# A nanobody against a SWIM-type domain from Anaerolinea

The starting design is a nanobody that rests its three binding loops, the CDRs, against the strands and neighboring loops of a SWIM-type domain-containing protein from Anaerolinea. Every structure and every effect on binding here is a computational call, not a measurement.

Target: MTMNVRGFIGSEAAKRRERMLDAVKKDCFQIQSRQFYRGEGKTITLWEVWSSHTHRRYPRLYVVSRVEAQGRIAFGCTCPDFESNGQWFPCKHILFVQQGG

Starting nanobody: QVQLVETGGGLVQPGGSLKLSCAASGSLFSIYTMGWYRQAPGKQRELVATMGFLGSIDSEDSVKGRFTISRDNAKNTVYLQMNSLKPEDTAVYYCNARLPGYRGLNYWGQGTQVTVSS

Here is the predicted structure of the unmutated complex.
């Protein structure tokens, strides 16, 4: 069996989608706010996302960002998974907001 | 492009204080995560303190209790109050702005020298 870089990336992305779906099923995500900004040639959406999916006793507040500039869109998140792996994979919080919350 | 200009550096004796300022251009200042970093000769640039969009503060253990980050959104300015300065705080201090959680766009200032010396 041969798994190339694309196969590995697809597998890891699928795992994050599964984690997102699990968190939704368990009602572990709550959007605190959604705010829109325009300026500096950018359109920006920020979500505050409460998550109790990993830290049940101590929920965490993460910020997901969507930046649209020059016809391109990029997402970011302040969570540890995105800080470590975000160049390769969206985190579960990004996937959550991308599907409409 | 966001432009960042640091001021307030200088020469100070151990135990002294300095207040750094960083003036930013642009209309989106209030949503940036603003930060102070420093780089001593021969060392890598290191985080000193950040202040997020919602006011959350993160700072290095070595400066906790001595350095305070603050911001004034009306003036597009972030500050670093540095108290109880030590020779090991000697470095070029840089202002940084980035969108929350977004690693791809960093704006950096040119730096201001802080020297703590007897």
């Amino acid at each position: 069996m041969t798994m190339n870089v694309r196969g590995f990336i697809g597998s890891e992305a699928a795992k994050r989608r599964e984690r997102m779906l699990d968190a939704v099923k368990k009602d572990c995500f709550q959007i605190q706010s959604r705010q829109f900004y325009r300026g500096e040639g950018k359109t920006i959406t920020l979500w505050e996302v409460w998550s109790s999916h990993t830290h049940r006793r101590y929920p965490r507040l993460y910020v997901v960002s969507r930046v649209e500039a020059q016809g391109r869109i990029a997402f970011g998140c302040t969570c540890p998974d995105f800080e470590s792996n975000g160049q390769w994979f969206p985190c579960k919080h990004i996937l959550f907001v991308q599907q409409g919350g | 492009q966001v432009q960042l200009v640091e001021t307030g550096g200088g020469l100070v004796q151990p135990g002294g204080s300095l207040k750094l300022s960083c003036a930013a251009s642009g209309s989106l200042f209030s949503i940036y995560t603003m930060g102070w970093y420093r780089q001593a000769p021969g060392k890598q640039r290191e985080l000193v303190a950040t202040m997020g969009f919602l006011g959350s503060i993160d700072s290095e253990d070595s400066v906790k209790g001595r350095f305070t980050i603050s911001r004034d959104n009306a003036k597009n300015t972030v500050y670093l109050q540095m108290n109880s300065l030590k020779p090991e705080d000697t470095a070029v201090y840089y202002c940084n702005a980035r969108l929350p959680g977004y690693r791809g766009l960093n704006y950096w200032g040119q730096g201001t020298q802080v020297t703590v010396s007897s």

Residues are numbered sequentially along each chain, not by an antibody scheme. In CDR1, Ser27, Leu28 and Tyr32 hydrogen-bond to the target's loop residue Glu40, while Ile31 lies against its Tyr37, Ile44 and Leu46. CDR2 adds Phe53 against that same leucine. CDR3, from Leu99 to Arg103, reaches the target's strands around Ser65 and Cys77. Each variant is built on the running best and compared with it.

## The loops across the target's strands

Does Y32G/F53L send binding up, down or nowhere? Sharply down, by prediction. Binder Tyr32 loses the side chain that bonds to the target's Glu40, and position 53 loses its ring against the target's Leu46. No reliable pose emerges, and either loss could be responsible.

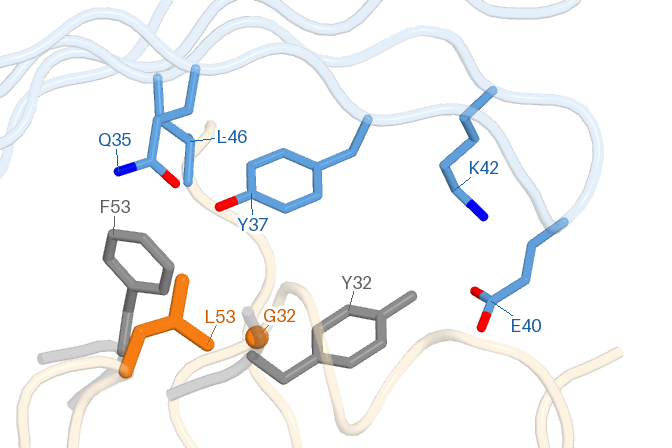
Y32G/F53L laid onto the earlier pose near the target's Tyr37, Glu40 and Leu46, with old side chains gray, new ones orange and target residues blue. In every panel, a dashed line is a polar contact in that particular model; the text goes by what most predictions agree on, which may be fewer bonds.

Is L54P/Y102F likely to harm binding? No, a benefit is predicted, and this becomes the running best. Binder Tyr102 leans only on the target's Ala74, whereas phenylalanine also meets Ser65, Val67, Phe75 and Gly76. Pro54 in CDR2, like the leucine before it, only grazes the target. Shedding the hydroxyl may let the ring settle closer, though neither mutation is tested alone.

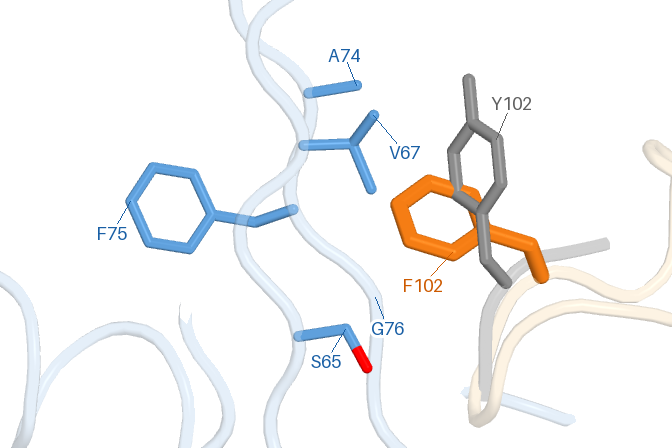
Y102F beside the target's Ser65, Val67, Ala74, Phe75 and Gly76.

What impact does S27A/L99Y have on binding? Negative, the prediction says. Binder Ala27 keeps its backbone bond to the target's Glu40. Tyr99 retains leucine's contacts with the target's Lys42 and Ile44 and adds a bond to Glu40, but binder Phe102 leaves the target's Ser65. The extra bond brings no net gain.

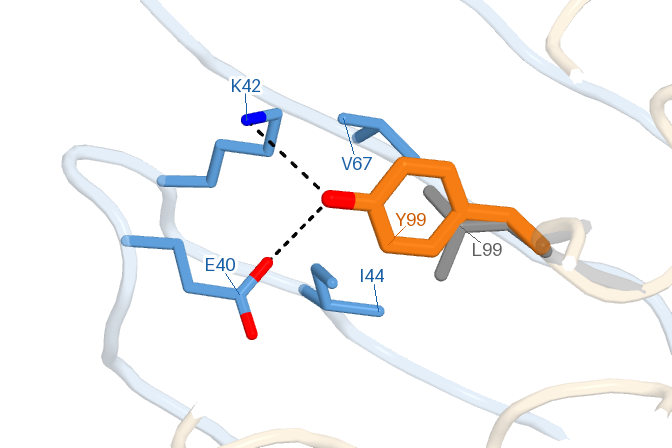
L99Y among the target's Glu40, Lys42, Ile44 and Val67.

Which way does S27A alone move binding? Down, as computed. Ala27 touches the target's Tyr37 and Glu40, but binder Leu28 shifts toward Tyr37, giving up Gly39 and its bond to Glu40. Serine may help hold CDR1 in shape.

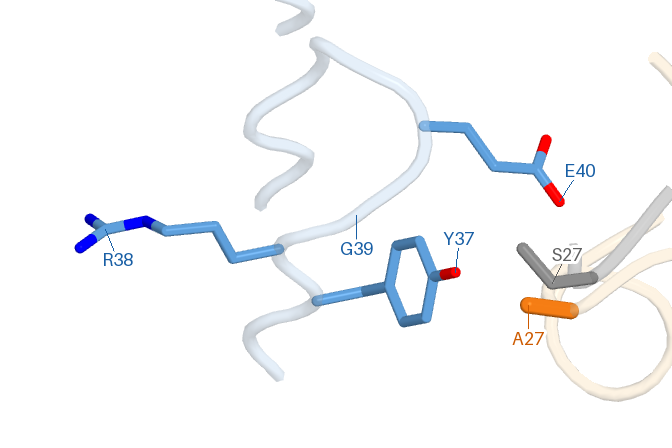
S27A by the target's Tyr37, Arg38, Gly39 and Glu40.

Should I31G/F53V be expected to hurt binding? Yes, severely, and no dependable pose is found. Binder Ile31 covers the target's Tyr37, Ile44 and Leu46, while Phe53 covers Leu46 and Val63. Shrinking both probably leaves this hydrophobic patch exposed.

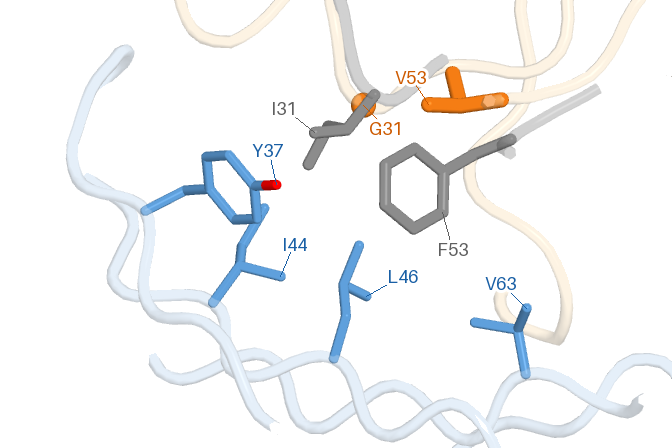
I31G/F53V laid onto the earlier pose near the target's Tyr37, Ile44, Leu46 and Val63.

How would you describe the effect of G26N/G101I? Strongly negative in the prediction, with no settled pose. Binder Gly26 brushes the target's Glu40, and Gly101 skims its Gly76, Cys77, Thr78 and Phe82. Glycine allows close approaches and unusual backbone turns, and either site might need that.

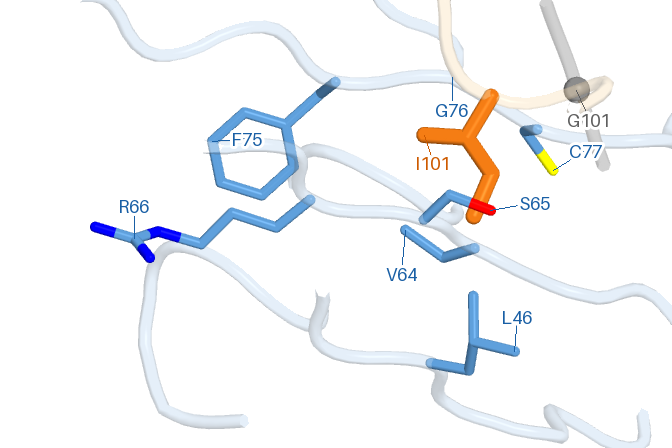
G101I laid onto the earlier pose near the target's Ser65, Phe75, Gly76 and Cys77.

Is binding up, down or flat with S30T/F102H/R103P? Predicted up, giving a new running best. Binder Thr30 reaches the target's Tyr37, which serine does not steadily touch. His102 keeps phenylalanine's contacts, and its polar ring suits the nearby strands: it bonds to the target's Ser65 side chain and the backbone of Ser65 and Gly76. Pro103 forfeits a salt bridge with the target's Glu83. The credit cannot be divided among the three.

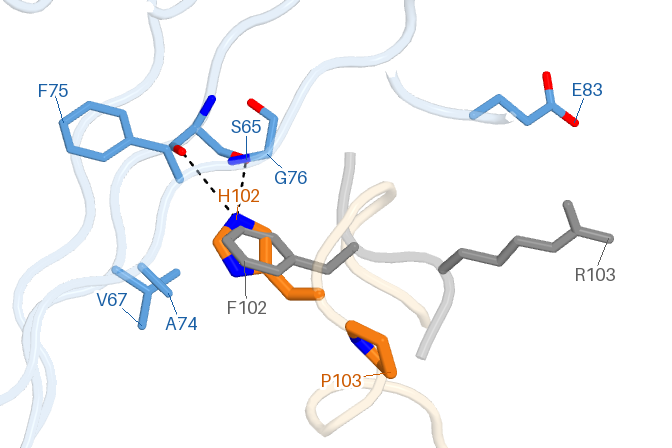
F102H/R103P near the target's Ser65, Val67, Gly76 and Glu83.

## CDR1 and CDR3 around Glu40 and Ser65

Is L99F/P100A/G101D likely to be harmful? Yes, heavily so by computation, and the pose is left undetermined. In the running best, binder Leu99 touches the target's Ser65 and Pro100 its Thr78. Added bulk, lost rigidity and a charge in place of Gly101 could each disturb CDR3.

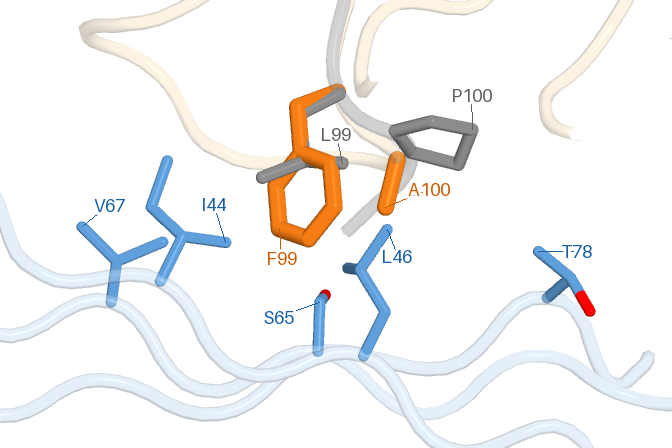
L99F/P100A laid onto the earlier pose near the target's Ile44, Ser65, Val67 and Thr78.

What does S27A do to binding in this newer background? The predicted effect is negative. Binder residue 27 loses its backbone bond to the target's Glu40, although Leu99 gains contact with the target's Ile44. Alanine has the same backbone, so serine's help is presumably indirect.

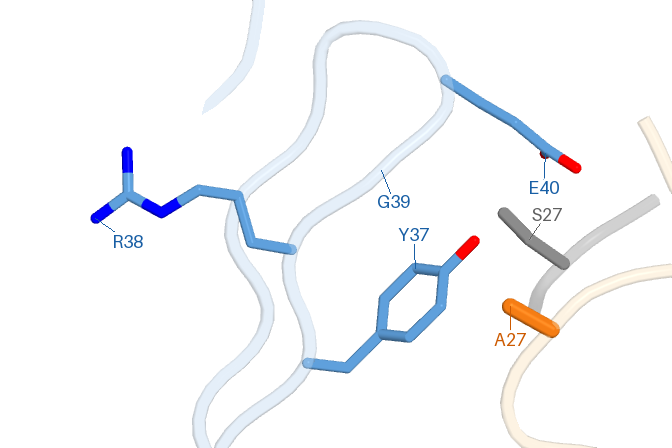
S27A near the target's Tyr37, Gly39 and Glu40.

Where does G26Y/T30L/G101F take binding? Far down, in the prediction, with no trustworthy pose. Rings replace both lightly touching binder glycines, and leucine replaces the threonine against the target's Tyr37. Crowding is plausible but cannot be pinned on one site.

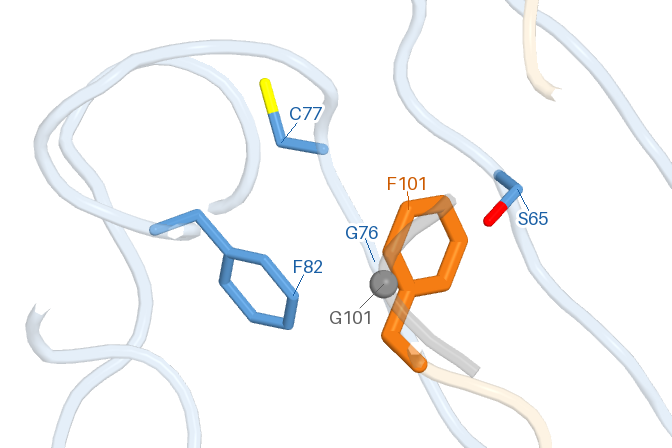
G101F near the target's Ser65, Gly76, Cys77 and Phe82.

Is T30S/L99F likely to damage binding? Yes, the computed loss is large. Without threonine's methyl, binder Ser30 only grazes the target's Tyr37. Phe99 trades the target's Ser65 for Ile44 and Val67. Binder Pro100 gains a bond to Ser65 but leaves Thr78, and His102 loses its bond to the Ser65 backbone, suggesting that CDR3 is reseated.

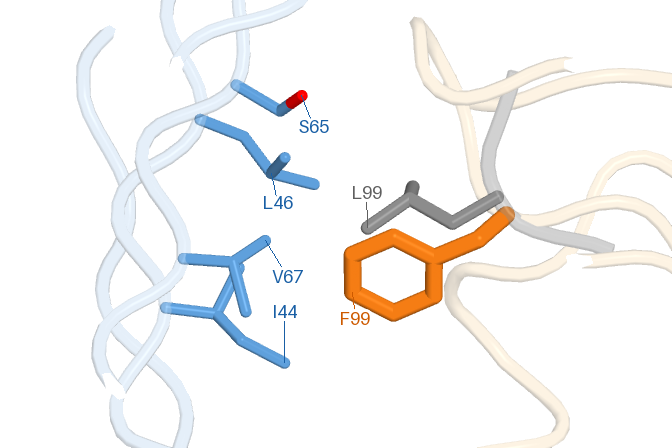
L99F among the target's Ile44, Leu46, Ser65 and Val67.

How does G26Q/L28G bear on binding? Very negatively, by prediction. Binder Gln26 gains a hydrogen bond to the target's Glu40. Gly28, however, gives up leucine's hold on the target's Gly39, Glu40 and Ile44, and the backbone bonds from binder positions 27 and 28 disappear. One new bond apparently cannot make up for this.

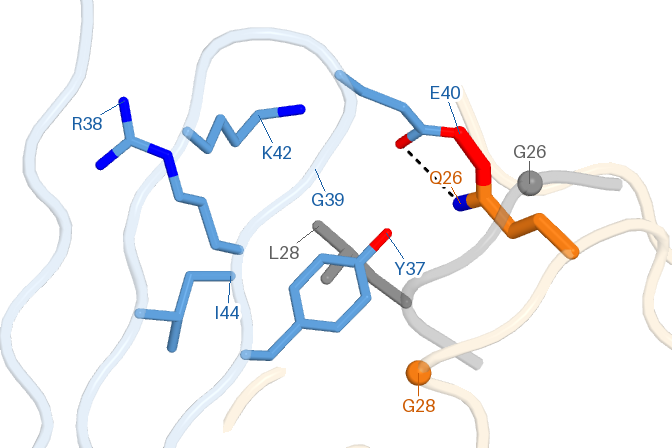
G26Q/L28G by the target's Tyr37, Gly39, Glu40 and Ile44.

Does P54K/G101T raise binding, lower it or leave it flat? It lowers predicted binding greatly. Binder Lys54 turns proline's contact with the target's Glu48 into a salt bridge, and Thr101 bonds to the target's Ser65. Yet binder Leu99, Pro100 and His102 all lose contacts, so the threonine may be pushing its neighbors aside.

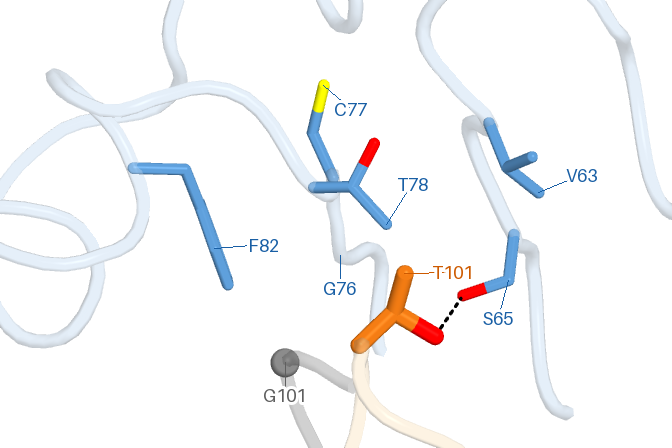
G101T among the target's Ser65, Gly76, Cys77 and Thr78.

Is G26L likely to be harmful? Yes, a steep fall is predicted. Where glycine brushes the target's Glu40, leucine finds no lasting partner, and in CDR3, Leu99 and His102 loosen from the target's Ser65. The contacts leave this distant effect unexplained, though glycine may be shaping CDR1.

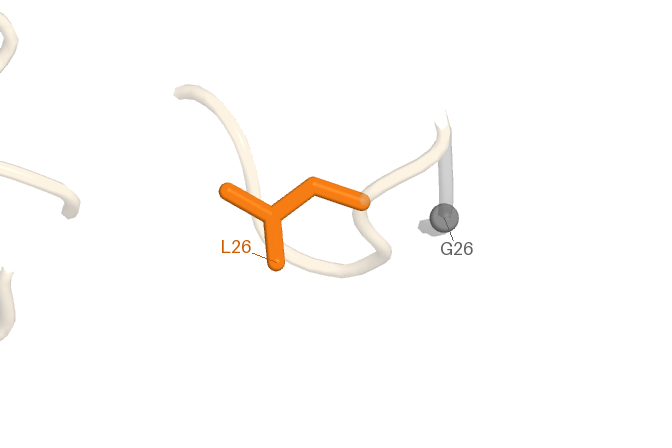
G26L with the old binder laid onto the new pose and no target residue close enough to draw.

How would you rate the impact of G101L? Strongly negative as modeled, with no credible pose. Binder Gly101 lies lightly along the target's Phe75, Gly76, Cys77 and Phe82. This lone mutation suggests that a side chain here is poorly accommodated, as do the other replacements at 101.

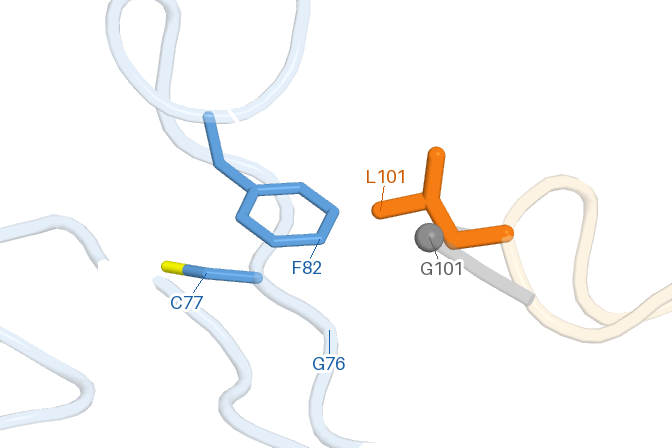
G101L near the target's Gly76, Cys77 and Phe82.

Up, down or flat for L28M? Predicted binding goes far down. Binder Met28 keeps the target's Ile44 and reaches Tyr37, but leaves Gly39 and Glu40, and both CDR1 backbone bonds to Glu40 go. Leucine's particular shape seems to matter beyond its hydrophobicity.

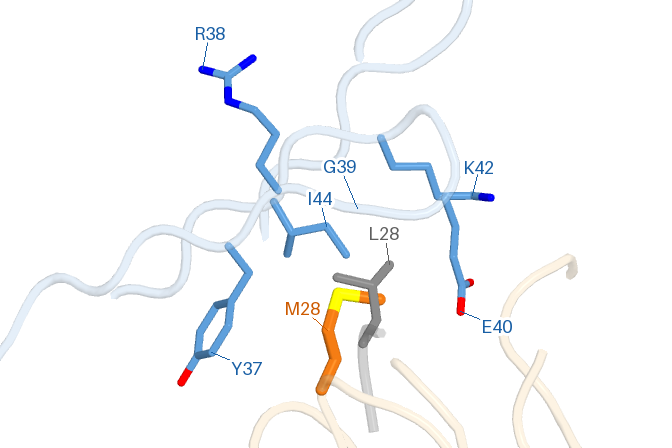
L28M near the target's Tyr37, Gly39, Glu40 and Ile44.

Would S27T/L28V be expected to harm binding? Yes, badly. Both binder residues abandon the target's Glu40 for Tyr37, to which Thr27 hydrogen-bonds. Their branching next to the backbone may redirect the loop, and Tyr37 seems a poor substitute here.

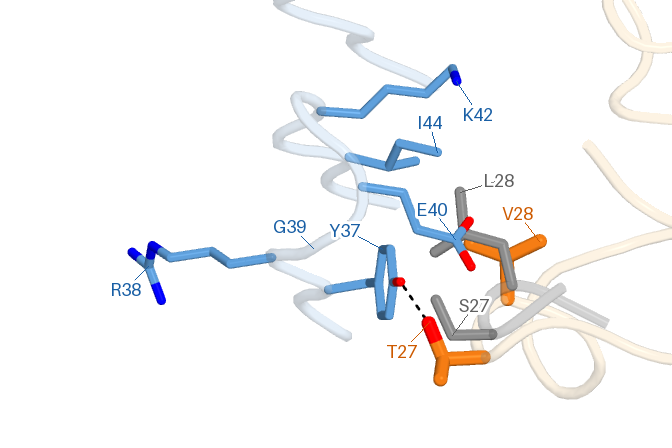
S27T/L28V by the target's Tyr37, Gly39, Glu40 and Ile44.

## The CDR3 tip beside the target's strands

What is the impact of H102E on binding? Positive, by prediction, and it becomes the running best. Binder Glu102 drops histidine's hydrogen bonds and keeps only the target's Val67. The pose shifts: Ser27 and Leu28 in CDR1 release the target's Glu40, while binder Thr33 gains the target's Val63 and Thr78, and Phe53 forms a backbone bond to its Glu48. Glutamate's own contacts do not explain the gain, which probably comes from the new seating.

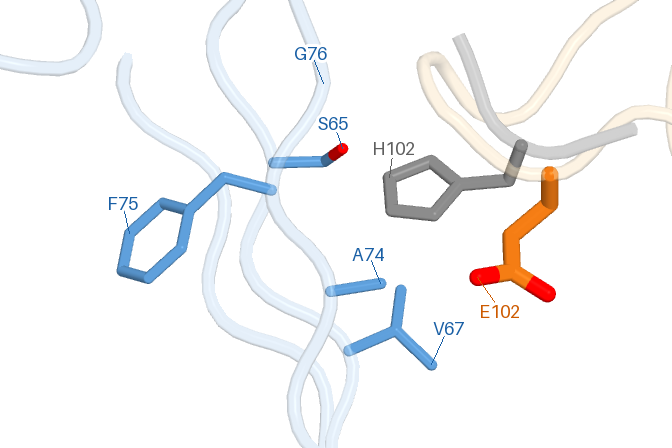
H102E near the target's Ser65, Val67, Ala74 and Gly76.

Does P100N move binding up, down or not at all? Far down, as computed, and no convincing pose remains. Binder Pro100 makes a backbone bond to the target's Ser65 and nestles against Gly76, Cys77 and Thr78. Flexible, polar asparagine probably cannot reproduce that compact fit.

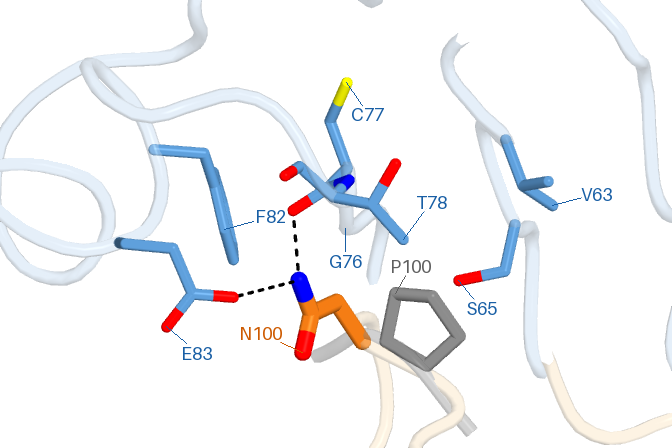
P100N near the target's Ser65, Gly76, Cys77 and Thr78.

## The whole interface

The best design overall carries S30T/L54P/Y102E/R103P. Its modeled interface is confident, and its predicted binding is far better than that of the start.

Final nanobody: QVQLVETGGGLVQPGGSLKLSCAASGSLFTIYTMGWYRQAPGKQRELVATMGFPGSIDSEDSVKGRFTISRDNAKNTVYLQMNSLKPEDTAVYYCNARLPGEPGLNYWGQGTQVTVSS

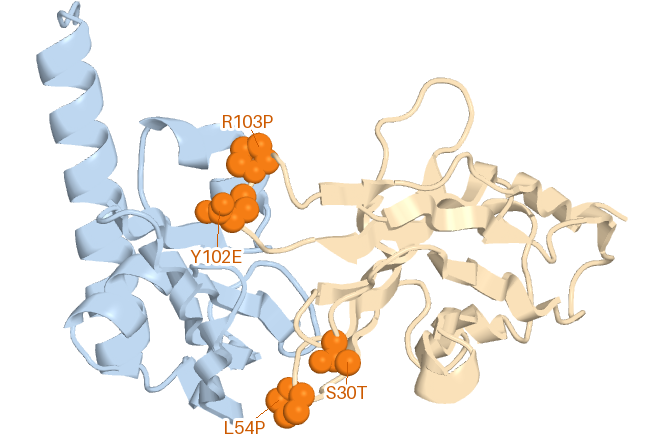
The final complex, with the target pale blue, the binder pale orange and side chains that differ from the start as orange spheres.

The predictions favor hydrophobic cover for the target's strands: binder Ile31 and Phe53 over Tyr37 and Leu46, Leu99 against Ile44 and Val67, and a rigid Pro100 by Ser65 and Thr78. Gly101 is best left bare. Position 102 needs no ring, as glutamate does best there.

The final pose also relies on polar partners, though these are not tested one by one. The binder's CDR2 backbone and Ser56 bond to the target's Glu48. Binder Asp58 and Glu60 pair with the target's Arg60, Glu60 also with Arg56, and binder Arg98 with the target's Glu83.

In the earlier pose, the predictions favor keeping binder Gly26, Ser27 and Leu28 beside the target's Glu40, where Phe29 sits in the final one. They disfavor replacing either glycine or Pro100, shrinking the hydrophobic side chains together, and gaining one polar bond at the cost of the surrounding loop's fit.